The target is the clostridial flagellar secretion chaperone FliS: MEAVNKYLEMAVNTAPPERLLLMLYDGAINFLSRAIGAIEARDFAEANRLIIRVEEIVTELKNSLNHQYEISQHLERVYDFFLSRLFAANVAKDTEVLREVQQHLRELREAWAGIVSQRAGVSFPPSFKGPEV

The starting binder is a 118-residue nanobody: QVQLQESGGGLVQAGGSLRLSCAASGTLSKYLAAGWYRQAPGKEREFVATINTYDFTDYADSVKGRFTISRDNAKNTVYLQMNSLKPEDTAVYYCAVFGRGGSGESYWGQGTQVTVSS

Modelled complex:
Amino acid sequence: MEAVNKYLEMAVNTAPPERLLLMLYDGAINFLSRAIGAIEARDFAEANRLIIRVEEIVTELKNSLNHQYEISQHLERVYDFFLSRLFAANVAKDTEVLREVQQHLRELREAWAGIVSQRAGVSFPPSFKGPEV
Amino acid sequence: QVQLQESGGGLVQAGGSLRLSCAASGTLSKYLAAGWYRQAPGKEREFVATINTYDFTDYADSVKGRFTISRDNAKNTVYLQMNSLKPEDTAVYYCAVFGRGGSGESYWGQGTQVTVSS
Repeated sequence: MEAVNKYLEMAVNTAPPERLLLMLYDGAINFLSRAIGAIEARDFAEANRLIIRVEEIVTELKNSLNHQYEISQHLERVYDFFLSRLFAANVAKDTEVLREVQQHLRELREAWAGIVSQRAGVSFPPSFKGPEV
Repeated sequence: QVQLQESGGGLVQAGGSLRLSCAASGTLSKYLAAGWYRQAPGKEREFVATINTYDFTDYADSVKGRFTISRDNAKNTVYLQMNSLKPEDTAVYYCAVFGRGGSGESYWGQGTQVTVSS
């Protein structure tokens, strides 16, 4: 786990502040919970809207990968798998598949949270530029 | 590219409220997130609040429950409502926006002074 977490940190371009990355995961997890609820209520238009939002967030995560590292190739395949599963679940309104993707996102989120906590006492990622600090 | 202008700062008594505004010269919704940071004299700049393009928010523990970030995309403006202000909130407050897709882009305003007297 420690080696994978270290590789995860190295594999993602750190353009957004550390909080922004966790917020993307939390947003996707939240939209999935609401999409599952919408399907159970037979509100399929709302479910479609929410699942499309999840797809947008996963695409944002994918586009943030730094492809200089081998772990980024693995993460890209994981994100592409999520996108494929989300599309199929939206067509079928399959809440079991949505729950599966959500659980994987929670696992990735916790891995990132471990890295972000270690860096909380360290300044912004190298790519972050702001007023003189 | 985008220019940010903060306003609404000033001197306020402890327990009081202020609302900061950050006007962007361009389309705010094309950015991943907007946020507020602050820097007290002799201290490092610290995170205060952020709102992303999906309307999810996050706050520093020190301001949670007292501060509220919001956004009006039609006005290209980000707000920070600051309630129950404490002397510890005294700082220069900066607005920032952050680019999408791992671009590394960030744009910052000039800052507005908030002073909270005892």

The site is mostly helical. FliS presents a hydrophobic patch of Leu20, Met23, Leu24, Phe31 and Ile57, flanked by the charged Arg19 and Glu60. Numbering is sequential along each chain, with no antibody scheme. Nothing here has been tested at the bench; all structures and effects on binding are a model's predictions. Each candidate is made from the best design so far and compared with it.

The first candidate combines L32V in CDR1 with T57A in CDR2. The binder's Leu32 sits against target Leu20, Leu24 and Glu60, while its Thr57 only grazes target Met23. Predicted affinity is far lower, and no reliable bound structure emerges. A shorter, beta-branched valine may fail to reach the target's leucines, though the two replacements cannot be judged separately.

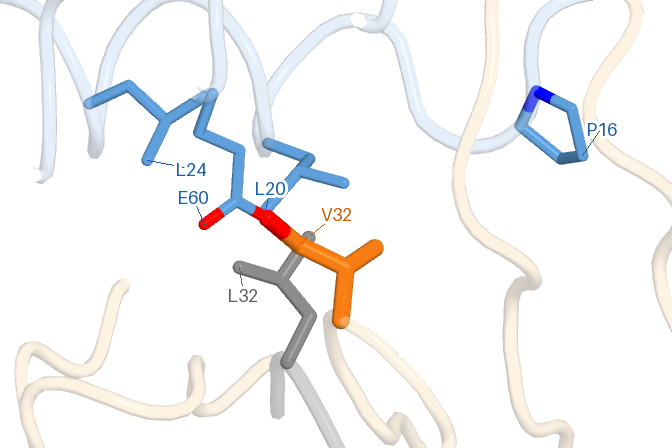
L32V beside target Pro16, Leu20, Leu24 and Glu60, with the old side chain gray, the new one orange and target residues blue. Each close-up shows one of several predicted models, with close polar atoms joined by dashes; the text goes by what most predictions agree on, which may be fewer bonds.

Next come T50V and D58Y in CDR2. Both original residues touch target Met23, and Asp58 also forms a salt bridge with target Arg19. The result is a predicted loss. In a shifted pose, both new side chains still meet Met23, and Tyr58 lies against Arg19. Tyrosine carries no charge, so the likely cost is the missing salt bridge.

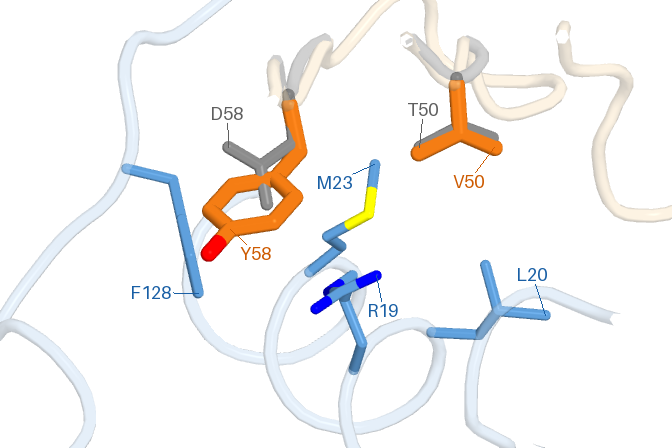
D58Y and T50V near target Arg19, Leu20 and Met23, with the old binder overlaid on the new pose.

L32N and Y54K change the leucine that meets target Leu20, Leu24 and Glu60, and the CDR2 tyrosine that rests on target Leu24, Phe31 and Ile57. Predicted affinity falls steeply. The model cannot place this binder with confidence, plausibly because an amide and a charged amine are costly to bury against hydrophobic side chains.

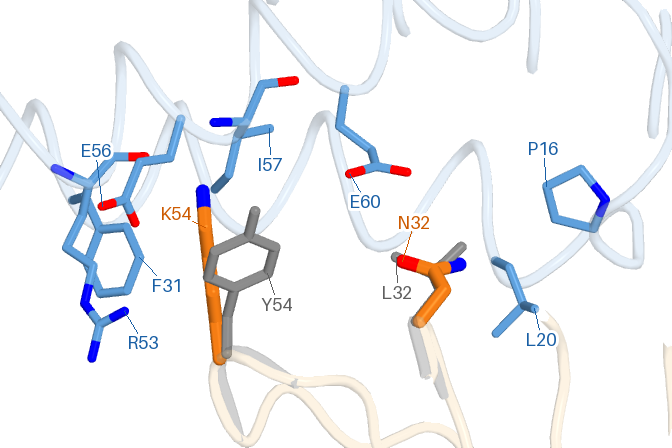
Y54K and L32N overlaid on the earlier pose, near target Leu20, Phe31, Ile57 and Glu60.

Another candidate pairs A33F in CDR1 with S106D in CDR3. Ala33 touches target Leu20, whereas Ser106 has no lasting contact. There is a large predicted loss, with no dependable pose to inspect. If a methyl group already reaches Leu20, a phenyl ring may simply not fit, although the added charge could also contribute.

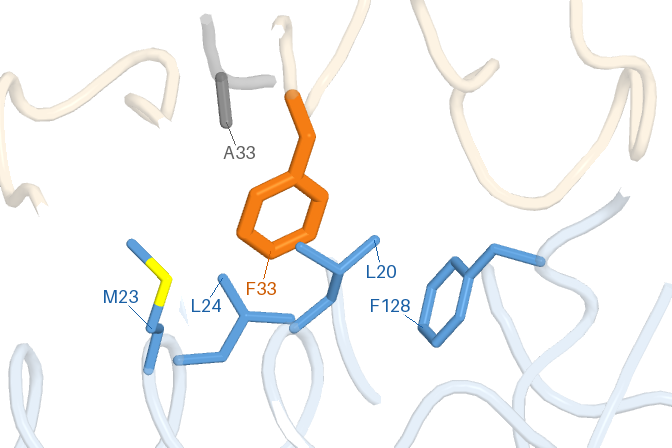
A33F with target Leu20, Met23, Leu24 and Phe128.

T57M and G101L replace a threonine that brushes target Met23 and a CDR3 glycine whose backbone hydrogen bonds to target Glu60. Predicted affinity is lower, so the starting sequence remains the best design so far. The pose moves, Met57 stays peripheral, and Leu101 meets target Leu21, Leu24 and Ser64. That new packing apparently fails to make up for the lost hydrogen bond or for glycine's backbone freedom.

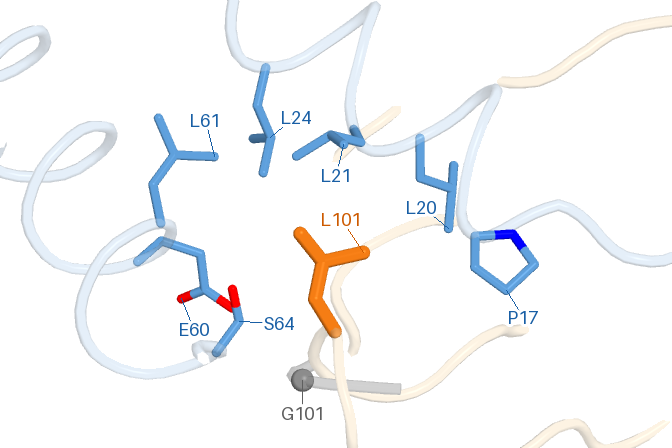
G101L among target Leu21, Leu24, Glu60 and Ser64.

F56Q in CDR2 arrives with G99S in CDR3. Phe56 lies over target Gly27, Asn30 and Phe31, and Gly99 makes no consistent contact. This gives a predicted gain, and both replacements are carried forward. Gln56 keeps only the contact with Gly27, and Ser99 remains without a partner. As the binder resettles, its Tyr54 picks up packing with target Glu56 and a hydrogen bond to target Glu60, while its Arg100 stops packing against Glu60. Better seating of Tyr54 may explain the gain, but either replacement could be responsible.

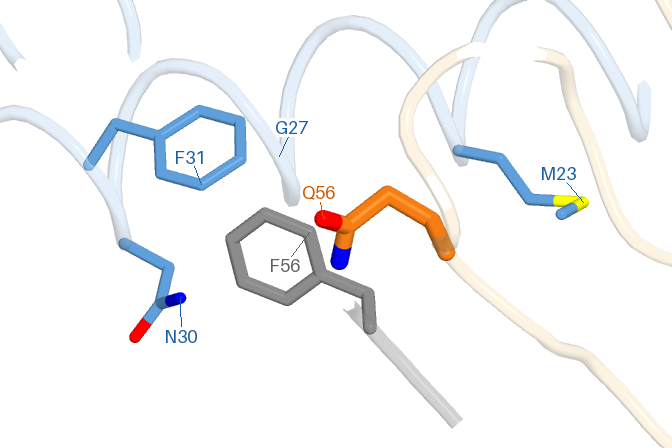
F56Q next to target Met23, Gly27, Asn30 and Phe31.

On that new background, F98V and Y107H alter CDR3. Phe98 presses on target Leu20, and Tyr107 has no regular partner on FliS. Predicted affinity is much lower, and the binding mode becomes uncertain. Valine probably cannot cover Leu20 as the ring does, and the histidine might also disturb the loop.

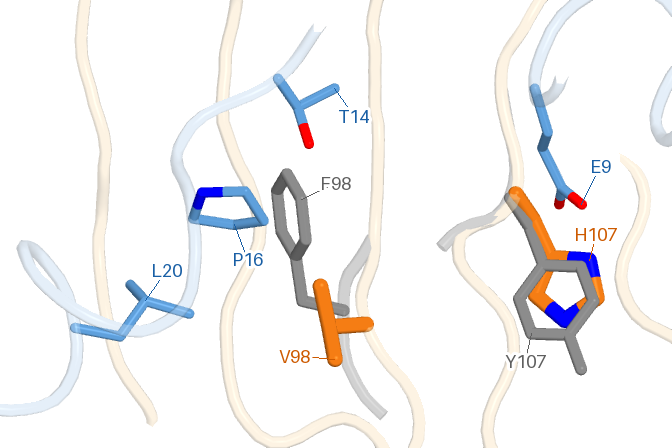
F98V and Y107H overlaid on the earlier pose, with target Glu9, Thr14, Pro16 and Leu20.

The next pair is Y54F and F98S. Tyr54 now lies among target Leu24, Arg53, Glu56, Ile57 and Glu60, hydrogen bonding to Glu60, while Phe98 covers target Leu20. The predicted loss is large. In the altered pose, Phe54 retains most of the packing but loses Arg53 and, having no hydroxyl, the hydrogen bond. Ser98 hardly reaches Leu20, although the binder's Asp58 gains packing with target Arg19. Both candidates that shrink position 98 fare badly, which suggests that its bulk matters, but neither isolates it.

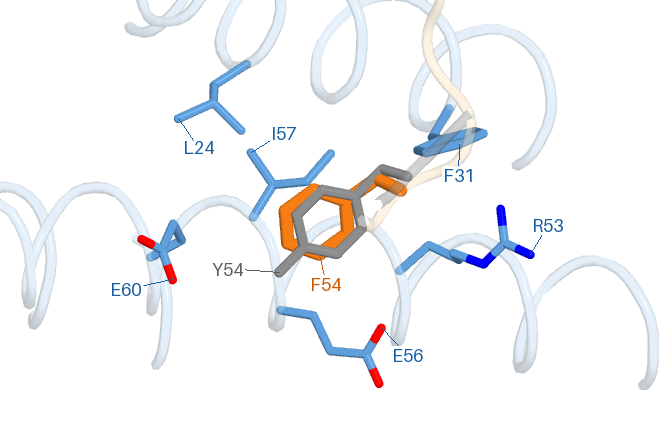
Y54F surrounded by target Leu24, Arg53, Glu56, Ile57 and Glu60.

S106G and Y107E involve two CDR3 residues that make no sustained contact with FliS. Predicted affinity goes down. The pose shifts, but neither new residue engages the target, so the contacts do not explain the result. An effect on loop shape is one possibility.

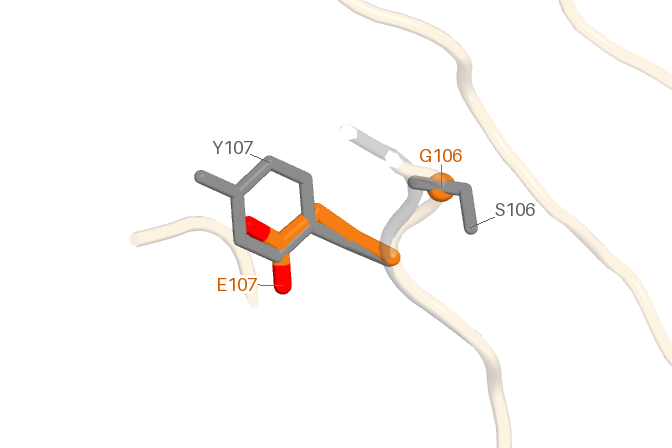
S106G and Y107E, with the old binder overlaid on the new pose and no target residue close enough to draw.

T50Y and G101S enlarge a threonine resting on target Met23 and a glycine that now skims target Glu60, Asn63 and Ser64. The model predicts a loss. Tyr50 spreads across target Arg19, Leu20 and Met23, and Ser101 meets Ser64, but the binder moves and its Tyr54 loses the hydrogen bond to Glu60. The extra bulk may buy local contacts at the expense of a better one elsewhere.

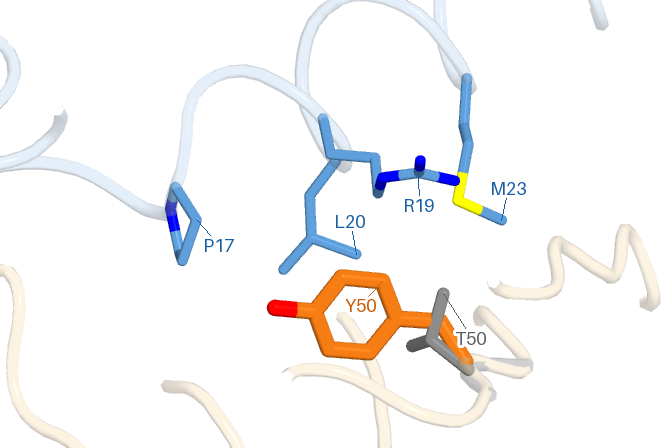
T50Y near target Pro17, Arg19, Leu20 and Met23, with the old binder overlaid on the new pose.

G101R and S106T change that same lightly touching glycine and a serine with no stable contact. Predicted affinity comes out lower. The pose shifts and the binder's Asp58 gains packing with target Arg19, yet neither Arg101 nor Thr106 finds a steady partner, despite the nearby target Glu60. With leucine, serine and arginine all appearing in predicted losses, position 101 may need glycine's small size or flexibility.

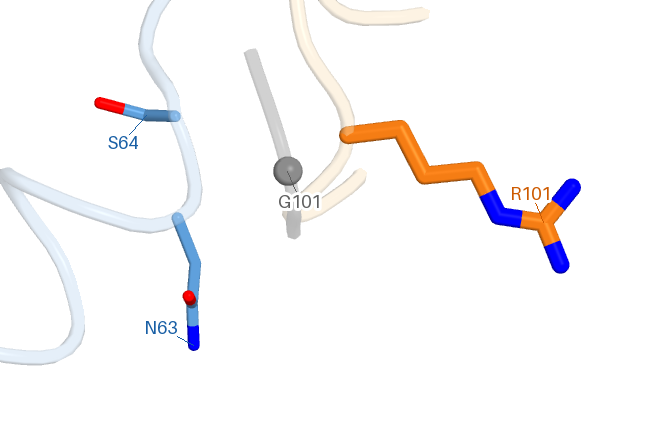
G101R alongside target Asn63 and Ser64.

T53V in CDR2 is paired with G102S in CDR3. Thr53 has no persistent contact, and Gly102 just brushes target Ser64. Predicted affinity is higher, making this the best design so far, and both replacements stay. Val53 still makes no steady contact, while Ser102 lightly touches target Asn63, Ser64 and Leu65. The adjusted pose also brings the binder's Leu32 against target Pro16. These modest changes suggest an indirect benefit through loop positioning, which cannot be assigned to either replacement alone.

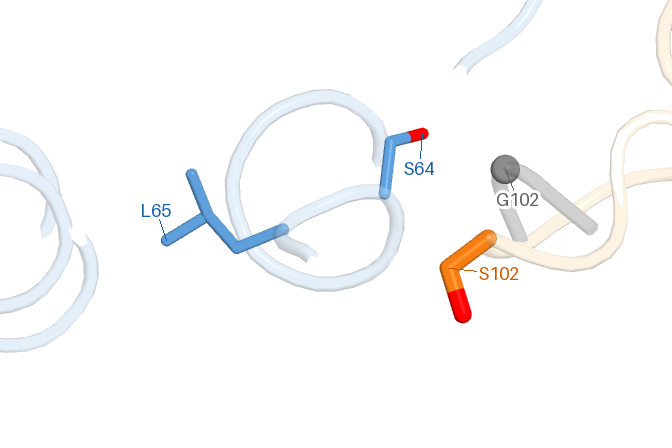
G102S beside target Ser64 and Leu65.

From there, a candidate tries Y54N and G101D. Tyr54 sits among target Leu24, Arg53, Glu56, Ile57 and Glu60, with hydrogen bonds to Glu60 and the backbone of Glu56. Gly101 grazes target Glu60, Asn63 and Ser64. A large predicted loss follows, and the model settles on no convincing complex. Asparagine probably lacks the reach and surface of the ring, and aspartate may be repelled by Glu60.

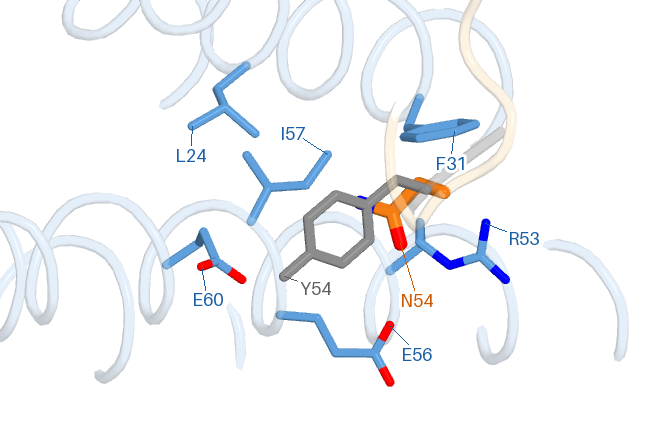
Y54N overlaid on the earlier pose, among target Leu24, Arg53, Glu56, Ile57 and Glu60.

N52Y and Y54R both fall in CDR2, where Asn52 rests on target Met23 and Tyr54 bridges target Leu24 and the helix bearing Glu56 and Glu60. Predicted affinity drops sharply, leaving no trustworthy pose. Arginine might seem suited to those glutamates, but it would also sit near target Arg53 and is unlikely to reproduce the ring's fit. Tyrosine at position 52 may crowd Met23 as well.

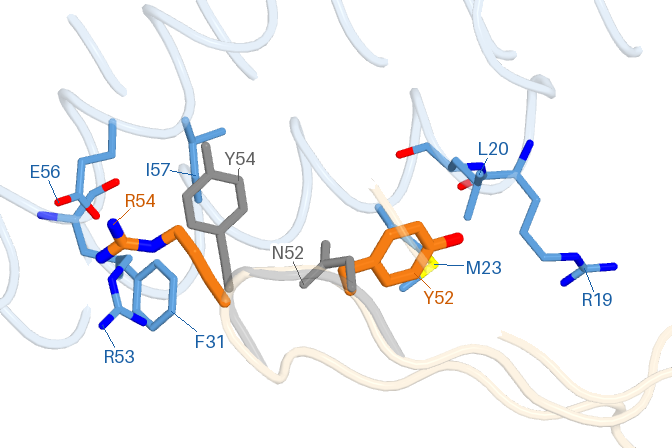
Y54R and N52Y overlaid on the earlier pose, near target Met23, Phe31, Arg53, Glu56 and Ile57.

Y54L and Q56E replace that same tyrosine, with its hydrogen bonds to target Glu56 and Glu60, and a glutamine that now lies against target Met23 and Gly27 and hydrogen bonds to the Met23 backbone. Predicted affinity is far lower, and the binder's placement is unresolved. Leucine is hydrophobic but has neither a flat ring nor a hydroxyl. Charged glutamate cannot donate a hydrogen bond to a backbone carbonyl as glutamine can, so both replacements plausibly hurt.

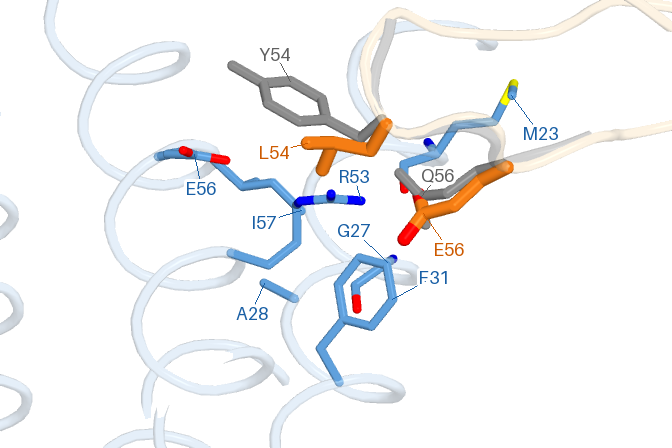
Y54L and Q56E overlaid on the earlier pose, with target Met23, Gly27, Phe31, Glu56 and Ile57.

The best design overall carries F56Q, G99S, T53V and G102S, and its predicted affinity is far higher than that of the start, with a confidently modelled interface. Its sequence is: QVQLQESGGGLVQAGGSLRLSCAASGTLSKYLAAGWYRQAPGKEREFVATINVYDQTDYADSVKGRFTISRDNAKNTVYLQMNSLKPEDTAVYYCAVFSRGSSGESYWGQGTQVTVSS

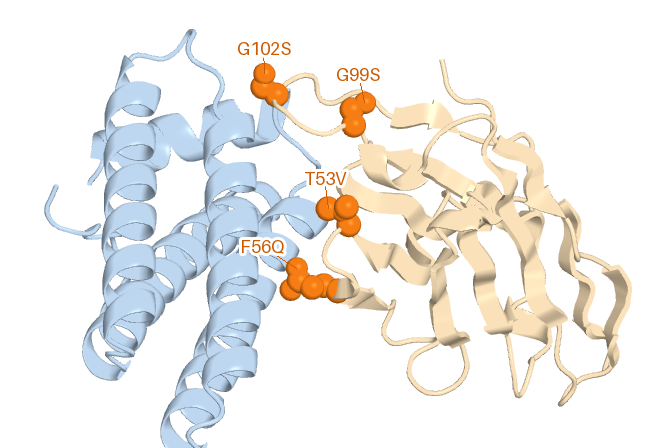
The final complex, with FliS pale blue, the nanobody pale orange and side chains that differ from the start as orange spheres.

For this face of FliS, the predictions favor close hydrophobic packing with polar contacts around it. Target Leu20 is covered by the binder's Leu32, Ala33 and Phe98, which appear to need a full-length aliphatic side chain, a small one and a large hydrophobic one, respectively. At binder position 54 they favor tyrosine, whose ring meets target Leu24 and Ile57 while its hydroxyl allows hydrogen bonding to Glu60. Every candidate replacing it shows a large predicted loss, although each also carries a second replacement.

Around target Met23, the favored binder residues are the compact Thr50 and Asn52, plus Gln56 as a hydrogen bond donor. At the edges, binder Asp58 pairs with target Arg19 and binder Arg100 with target Glu60, though Arg100 is never varied. The predictions also favor keeping the binder's Gly101, along with Val53, Ser99 and Ser102, which may help position the loops. They argue against shrinking the hydrophobic anchors or making them polar, putting large rings at binder positions 33, 50 or 52, and giving up a salt bridge or hydrogen bond merely to touch more of the target.